# Designing a minibinder for a DUF1320 protein

The target is a DUF1320 domain-containing protein from Hyphomicrobiales.

Target sequence: MYASLADMVERYGEVELLRLSVIDGPTPEDIADLRVEARVSRAIATAGDIVDSYLRKRYSTPLATPPASIVEATCVLARHWLSTSGSVNPSDSVTTAVAQTRAWLGRIATGDVTIEGLAPVAQSAAARVSDRPKIYEPGAGGMW

Starting binder: SEREDMRATRIEHIMNDIAFIAKVLKKAKNADPEELDIVREALSDALDALEDNIEKLEAVLASA

Computed backbone of the complex, before any changes:
Amino acid sequence: MYASLADMVERYGEVELLRLSVIDGPTPEDIADLRVEARVSRAIATAGDIVDSYLRKRYSTPLATPPASIVEATCVLARHWLSTSGSVNPSDSVTTAVAQTRAWLGRIATGDVTIEGLAPVAQSAAARVSDRPKIYEPGAGGMW
Amino acid sequence: SEREDMRATRIEHIMNDIAFIAKVLKKAKNADPEELDIVREALSDALDALEDNIEKLEAVLASA
């Protein structure tokens, strides 16, 4: 796992995580925390698997010491998973952040971007049909 | 190897799921009736995560 519950609380706040964990009305704090932990930990694990699906094109996974950029990417994907797996629809800003995060991970997978301080491993690029990924500025809000 | 890395990842996730299920069950032991719905949902999520990780581990092992 590249992120922790503490990382999610720091990034989004407890109130947002309670809402995303579908906690309605008064609930004892220790039981509310249990539900938050269950939902958020599952989201973080799912997001880490998504991140690894990109990274293992170029890196040995899981990363032993994930850099802050990977922790942030994991948090963004986990937050989105919580929205889509619950009764809460993701906002446009959440959807945009996910699209930007996936685009960045894709550039790591193609080798257009490298993770500083980590040595890539030799990797087969068996499905390569173009020589290099595009080197474009991301479109403002219009990236898919 | 990548396959060894994937196996280790699934086992680590399974161990975490088991530890959390134990935590949920400890809470369930003394939960009030009004708390049981939330505890059951947490347990259901934890069991779903465990099942998913077992399936992923089986897939990794079957490719050996």
């Amino acid at each position: 796992m590249y992120a922790s519950l503490a990382d999610m609380v720091e990034r989004y706040g407890e109130v947002e995580l309670l809402r995303l964990s579908v906690i309605d009305g008064p609930t004892p704090e220790d039981i509310a925390d249990l539900r938050v932990e269950a939902r958020v930990s599952r989201a973080i694990a799912t997001a880490g698997d998504i991140v690894d699906s990109y990274l293992r094109k170029r890196y040995s996974t899981p990363l032993a010491t994930p850099p802050a950029s990977i922790v942030e990417a994991t948090c963004v994907l986990a937050r989105h998973w919580l929205s889509t797996s619950g009764s809460v629809n993701p906002s446009d800003s959440v959807t945009t952040a996910v699209a930007q995060t996936r685009a960045w991970l894709g550039r790591i997978a193609t080798g257009d971007v490298t993770i500083e301080g980590l040595a890539p491993v030799a990797q087969s690029a068996a499905a390569r049909v173009s020589d290099r990924p595009k080197i474009y500025e991301p479109g403002a809000g219009g990236m898919w | 190897s990548e396959r060894e890395d994937m196996r280790a990842t699934r086992i680590e996730h399974i161990m975490n799921d088991i530890a959390f299920i134990a935590k949920v069950l400890k809470k369930a032991k003394n939960a009030d009736p009004e708390e049981l719905d939330i505890v059951r949902e947490a347990l259901s999520d934890a069991l779903d995560a465990l099942e998913d990780n077992i399936e992923k581990l089986e897939a990794v092992l079957a490719s050996a």

All structures and binding effects here are computed predictions, not experimental findings.

## Along the two binder helices

Does the R10Y, F20W, E41P, A49V mutant improve on the starting binder's predicted binding?

Prediction: No, a large regression. In the starting binder, R10 and E41 form salt bridges with target D49 and R35, respectively. Binder F20 rests on target L34, E37 and A38, and binder A49 on target R42. The mutant cannot be placed reliably. Proline may disrupt the second helix as well as removing a salt bridge, but no single replacement can be blamed.

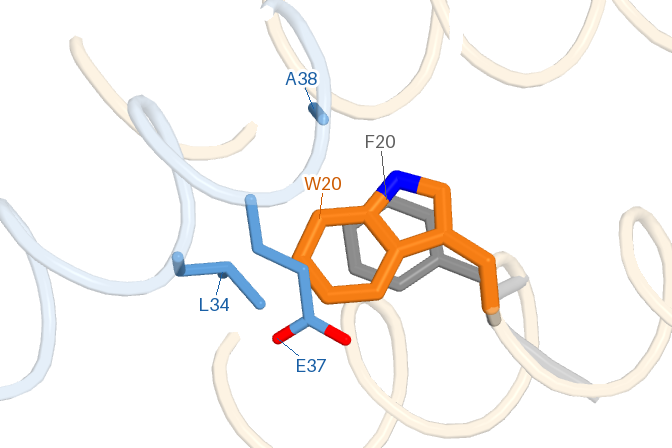
F20W is laid onto the earlier pose, with the old side chain gray, the new one orange, and target L34, E37 and A38 blue. Here and below, any dashes link polar atoms that lie close in one sampled model; the description keeps to bonds found in a majority of the models.

I'm considering ordering the T9A mutant. Is it expected to bind better or worse than the current lead?

Prediction: Worse; modelled binding drops sharply. T9, in the binder's first helix, only grazes target P62, yet alanine leaves no dependable binding position. So faint a contact does not explain the loss.

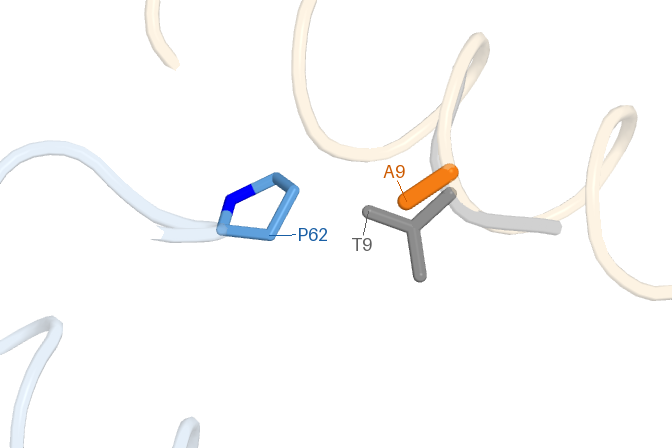
T9A is overlaid on the earlier pose beside target P62.

Is the D52N mutant predicted to bind more tightly than the current lead?

Prediction: No; computed binding is much weaker. Binder D52, in the second helix, has no lasting target contact. Swapping its charge for a neutral amide leaves the complex uncertain, for reasons the contacts do not reveal.

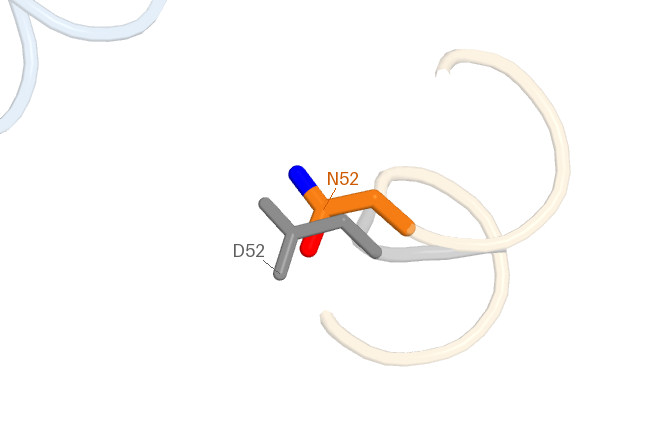
D52N is shown with no target residue near enough to draw.

Could you check whether D5T gives the target a stronger predicted partner?

Prediction: No, a weaker one. Binder D5 lies against target T61, while the mutant has no trustworthy placement. Threonine's branched side chain may suit this early part of the first helix less well.

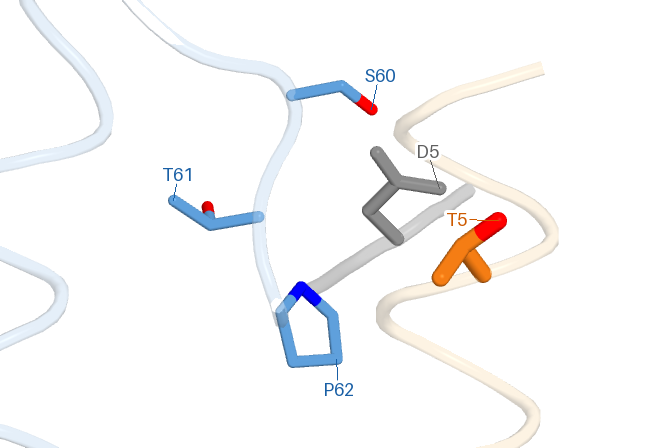
D5T appears with target S60, T61 and P62.

## The binder's second helix

Does E35L represent an improvement in modelled binding?

Prediction: No, a large regression. Binder E35 touches target P28 and I31 but sits near the like charge of target D30. Leucine would remove that repulsion, yet the mutant finds no convincing fit.

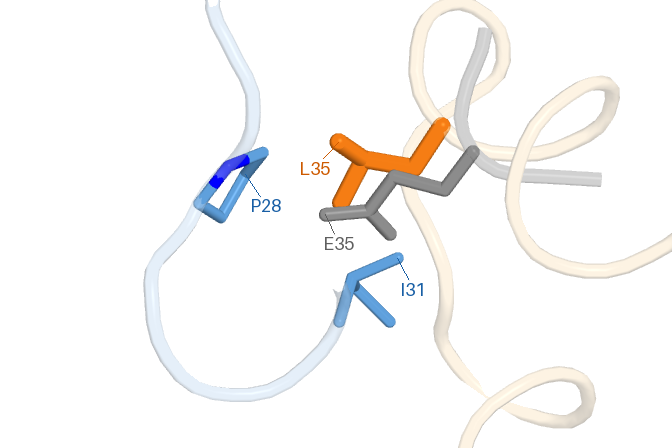
E35L appears with target P28 and I31.

If I ordered E35M, should I expect better or worse binding than the current lead's?

Prediction: Much worse. Flexible methionine also leaves the binder without a reliable seat at target P28 and I31. With two nonpolar replacements failing, glutamate's polarity or charge may matter more than the nearby repulsion.

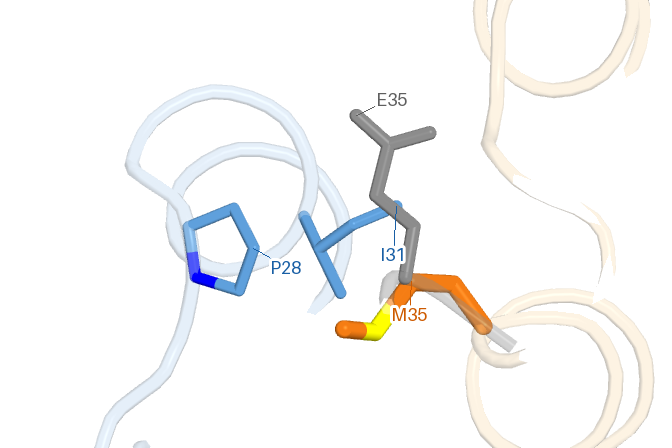
E35M is shown beside target P28 and I31.

Is the N53H, E55R mutant expected to bind more tightly?

Prediction: Yes, it binds more tightly in the model and becomes the current lead. Neither original residue holds a steady target contact. Binder H53 now brushes target A45, while R55 stays unengaged. Elsewhere, binder A42 gains contact with target R35, and binder V24 loses target L34. Neither replacement can be credited separately.

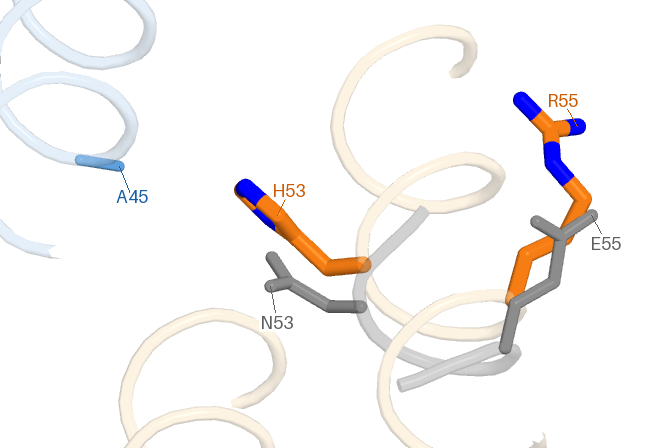
N53H and E55R appear with target A45.

Would I38Q give the target a stronger predicted partner than the current lead?

Prediction: Yes, a stronger one, and the replacement is kept. Binder I38 leans on target R35. Glutamine spans target D33, L34 and R35 and hydrogen-bonds to the L34 backbone, a bond that isoleucine's side chain cannot make and a plausible source of the gain. Binder E2 also gains a salt bridge to target R56, and binder D5 a hydrogen bond to target S60.

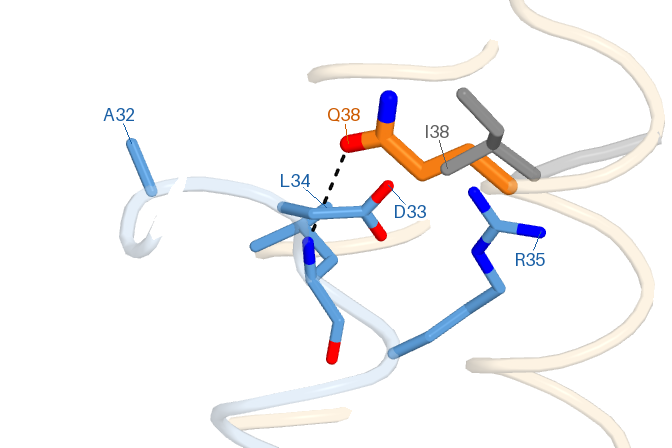
I38Q appears with target A32, D33, L34 and R35.

Does D52N, made on this lead, improve predicted binding?

Prediction: No, again a large regression. Binder D52 still has no regular partner on the target, and the mutant again cannot be positioned with confidence. The contacts offer no explanation.

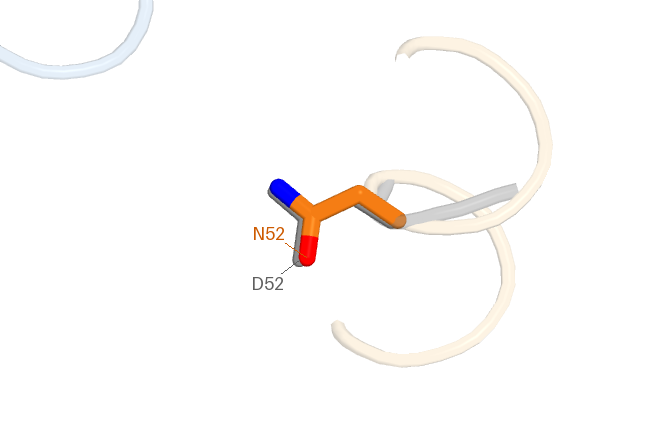
D52N is laid onto the earlier pose, with no target residue in drawing range.

## The first helix and its neighbours

I'm weighing the T9A, F20L, A49V, D52N mutant. Is its predicted binding better or worse than the current lead's?

Prediction: Far better, and all four replacements are carried forward. The binder shifts on the target. Its A9 gives up threonine's faint contacts, and its L20 keeps target E37 and A38 but releases L34. Binder V49 reaches target S41 as well as R42. Binder N52, unlike the unengaged aspartate, rests on target A45 and hydrogen-bonds to target D49. Binder K27 gains a salt bridge to target D30, while binder E2 and D5 lose their links to target R56 and S60.

An amide can donate a hydrogen bond to target D49, whereas aspartate would repel it. Since T9A and D52N each fail alone, any benefit from them probably depends on the accompanying replacements and the shifted position.

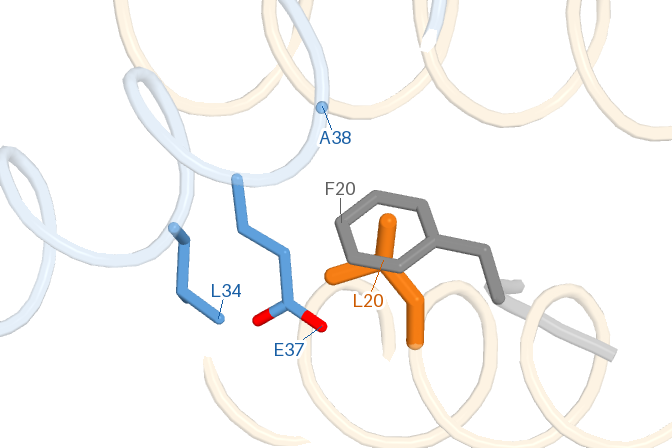
F20L appears with target L34, E37 and A38.

Is M6Q computed to bind more tightly than the current lead?

Prediction: No; modelled binding is weaker. Binder M6 nestles against target loop residues P62 and A64. Glutamine keeps the A64 contact and hydrogen-bonds to the P62 backbone, while binder K56 gains a salt bridge to target D52. These polar gains apparently do not make up for methionine's nonpolar packing.

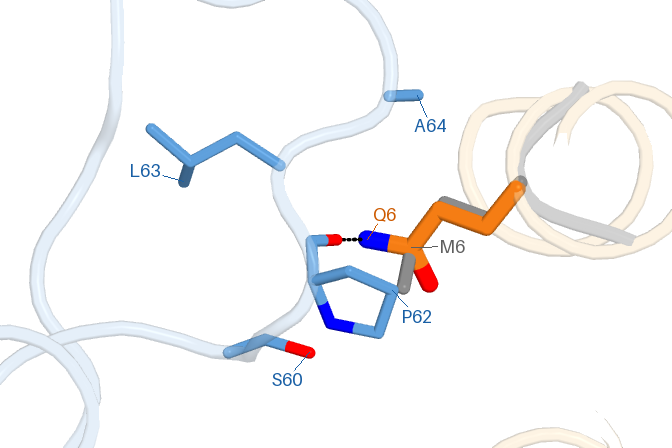
M6Q appears with target S60, P62, L63 and A64, with the old binder laid onto the new pose.

Could you check whether K23F, K27I, E35D and R55A together make a stronger predicted partner?

Prediction: No, a much weaker one. Binder K23 and K27 pair with target E37 and D30, respectively, and both lie along target L34. Binder E35 touches target P28 and I31, and binder R55 skims target D49. The mutant yields no credible complex. Losing both lysine salt bridges is a plausible cause, though it is not tested separately.

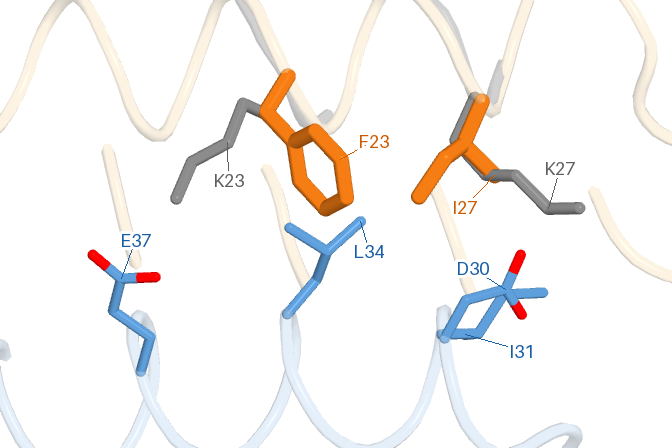
K23F and K27I are overlaid on the earlier pose with target D30, I31, L34 and E37.

Does M6Y represent an improvement in predicted binding?

Prediction: No; it is about the same, so M6 stays. Tyrosine trades methionine's contact with target P62 for L63 and keeps A64. Taken with M6Q, this suggests that the loop prefers a sizeable, largely nonpolar side chain but accepts different shapes.

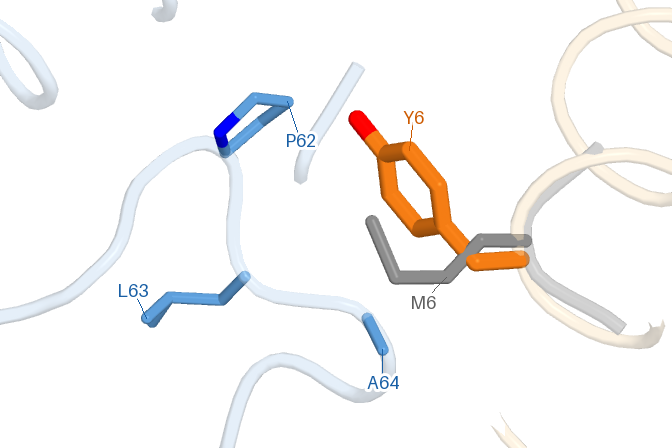
M6Y appears with target P62, L63 and A64.

Before I order R10L, is it expected to bind better or worse than the current lead?

Prediction: Better; computed binding improves, and this mutant becomes the lead. By now binder R10 touches target P62 and lacks its original salt bridge. Leucine settles against target M1 instead, probably a better match of nonpolar surfaces. Binder M6 also gains target L63, while binder E35 loses target I31.

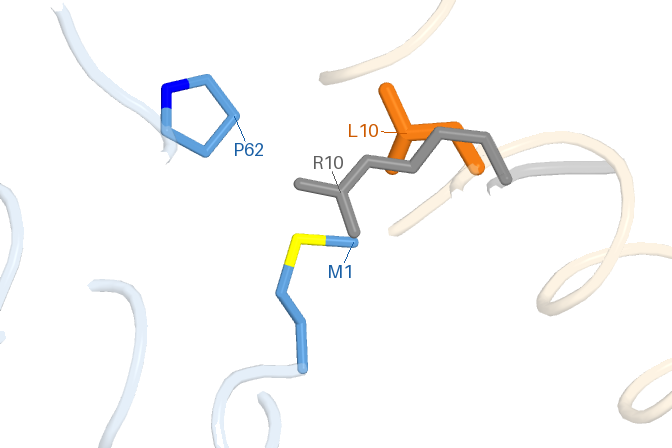
R10L appears with target M1 and P62.

## Around target I31

Is V39T predicted to bind more tightly than the current lead?

Prediction: No; modelled binding is far weaker. Binder V39 sits against target I31, a contact that threonine does not hold. The two are similar in size, so the hydroxyl likely suits this nonpolar spot poorly. Binder K23 also loses its salt bridge to target E37, and binder Q38 its hold on target T27, although binder R55 now pairs with target D49.

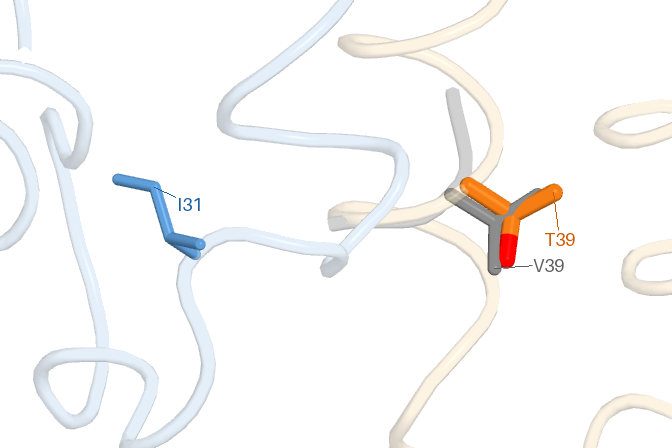
V39T is shown beside target I31.

Would Q38W give the target a stronger predicted partner?

Prediction: No, a weaker one, so Q38 stays. In the current lead, binder Q38 contacts target T27, I31 and R35, hydrogen-bonding to T27 and R35. Tryptophan keeps the packing but loses those bonds. Elsewhere, binder E41 gains a salt bridge to target R35, while binder A42 loses contact with it. Glutamine outperforms both isoleucine and tryptophan here, suggesting that its amide matters more than bulk.

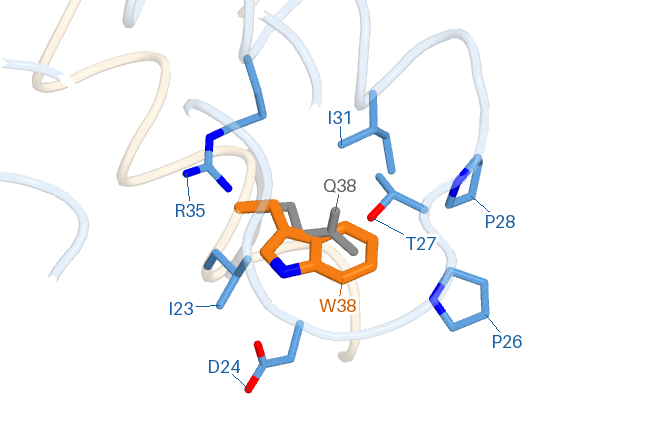
Q38W appears with nearby target residues, including T27, I31 and R35.

## The whole interface

The best design carries T9A, R10L, F20L, I38Q, A49V, D52N, N53H and E55R. Its interface is confidently modelled, and its predicted binding is far better than the starting binder's.

Final binder: SEREDMRAALIEHIMNDIALIAKVLKKAKNADPEELDQVREALSDALDVLENHIRKLEAVLASA

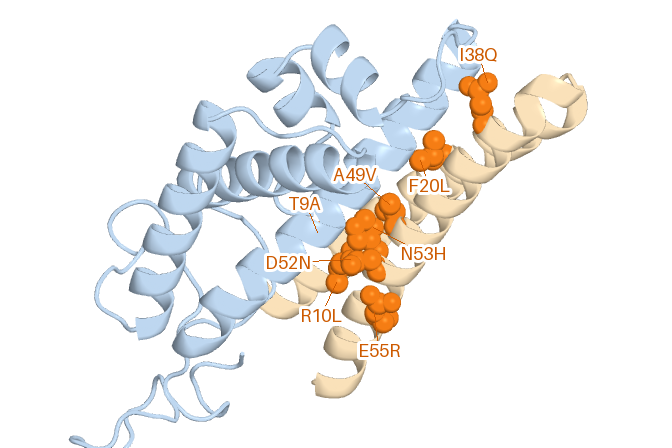
The final complex shows the target in pale blue, the binder in pale orange and the changed side chains as orange spheres.

What does this target want from a binder?

The predictions favor nonpolar side chains at binder position 6 against target P62 to A64, at 10 against target M1, and at 39 against target I31. Binder L20, V24 and V49 add packing along the target helix from L34 to R42, though none is tested alone.

They also favor hydrogen-bonding amides: binder Q38 for target T27 and R35, and binder N52 for target D49, the latter succeeding only alongside T9A, F20L and A49V. Complementary charges complete the modelled interface. Binder K23, K27 and K56 meet target E37, D30 and D49, respectively, while binder D45 pairs with target R39 and R42, and binder D48 with R42.

The predictions argue against leucine or methionine at binder position 35, glutamine at 6, threonine at 5 or 39, tryptophan at 38, and T9A or D52N alone. Proline within the second helix and removal of the lysines at 23 and 27 also look risky, though that evidence comes only from combined replacements.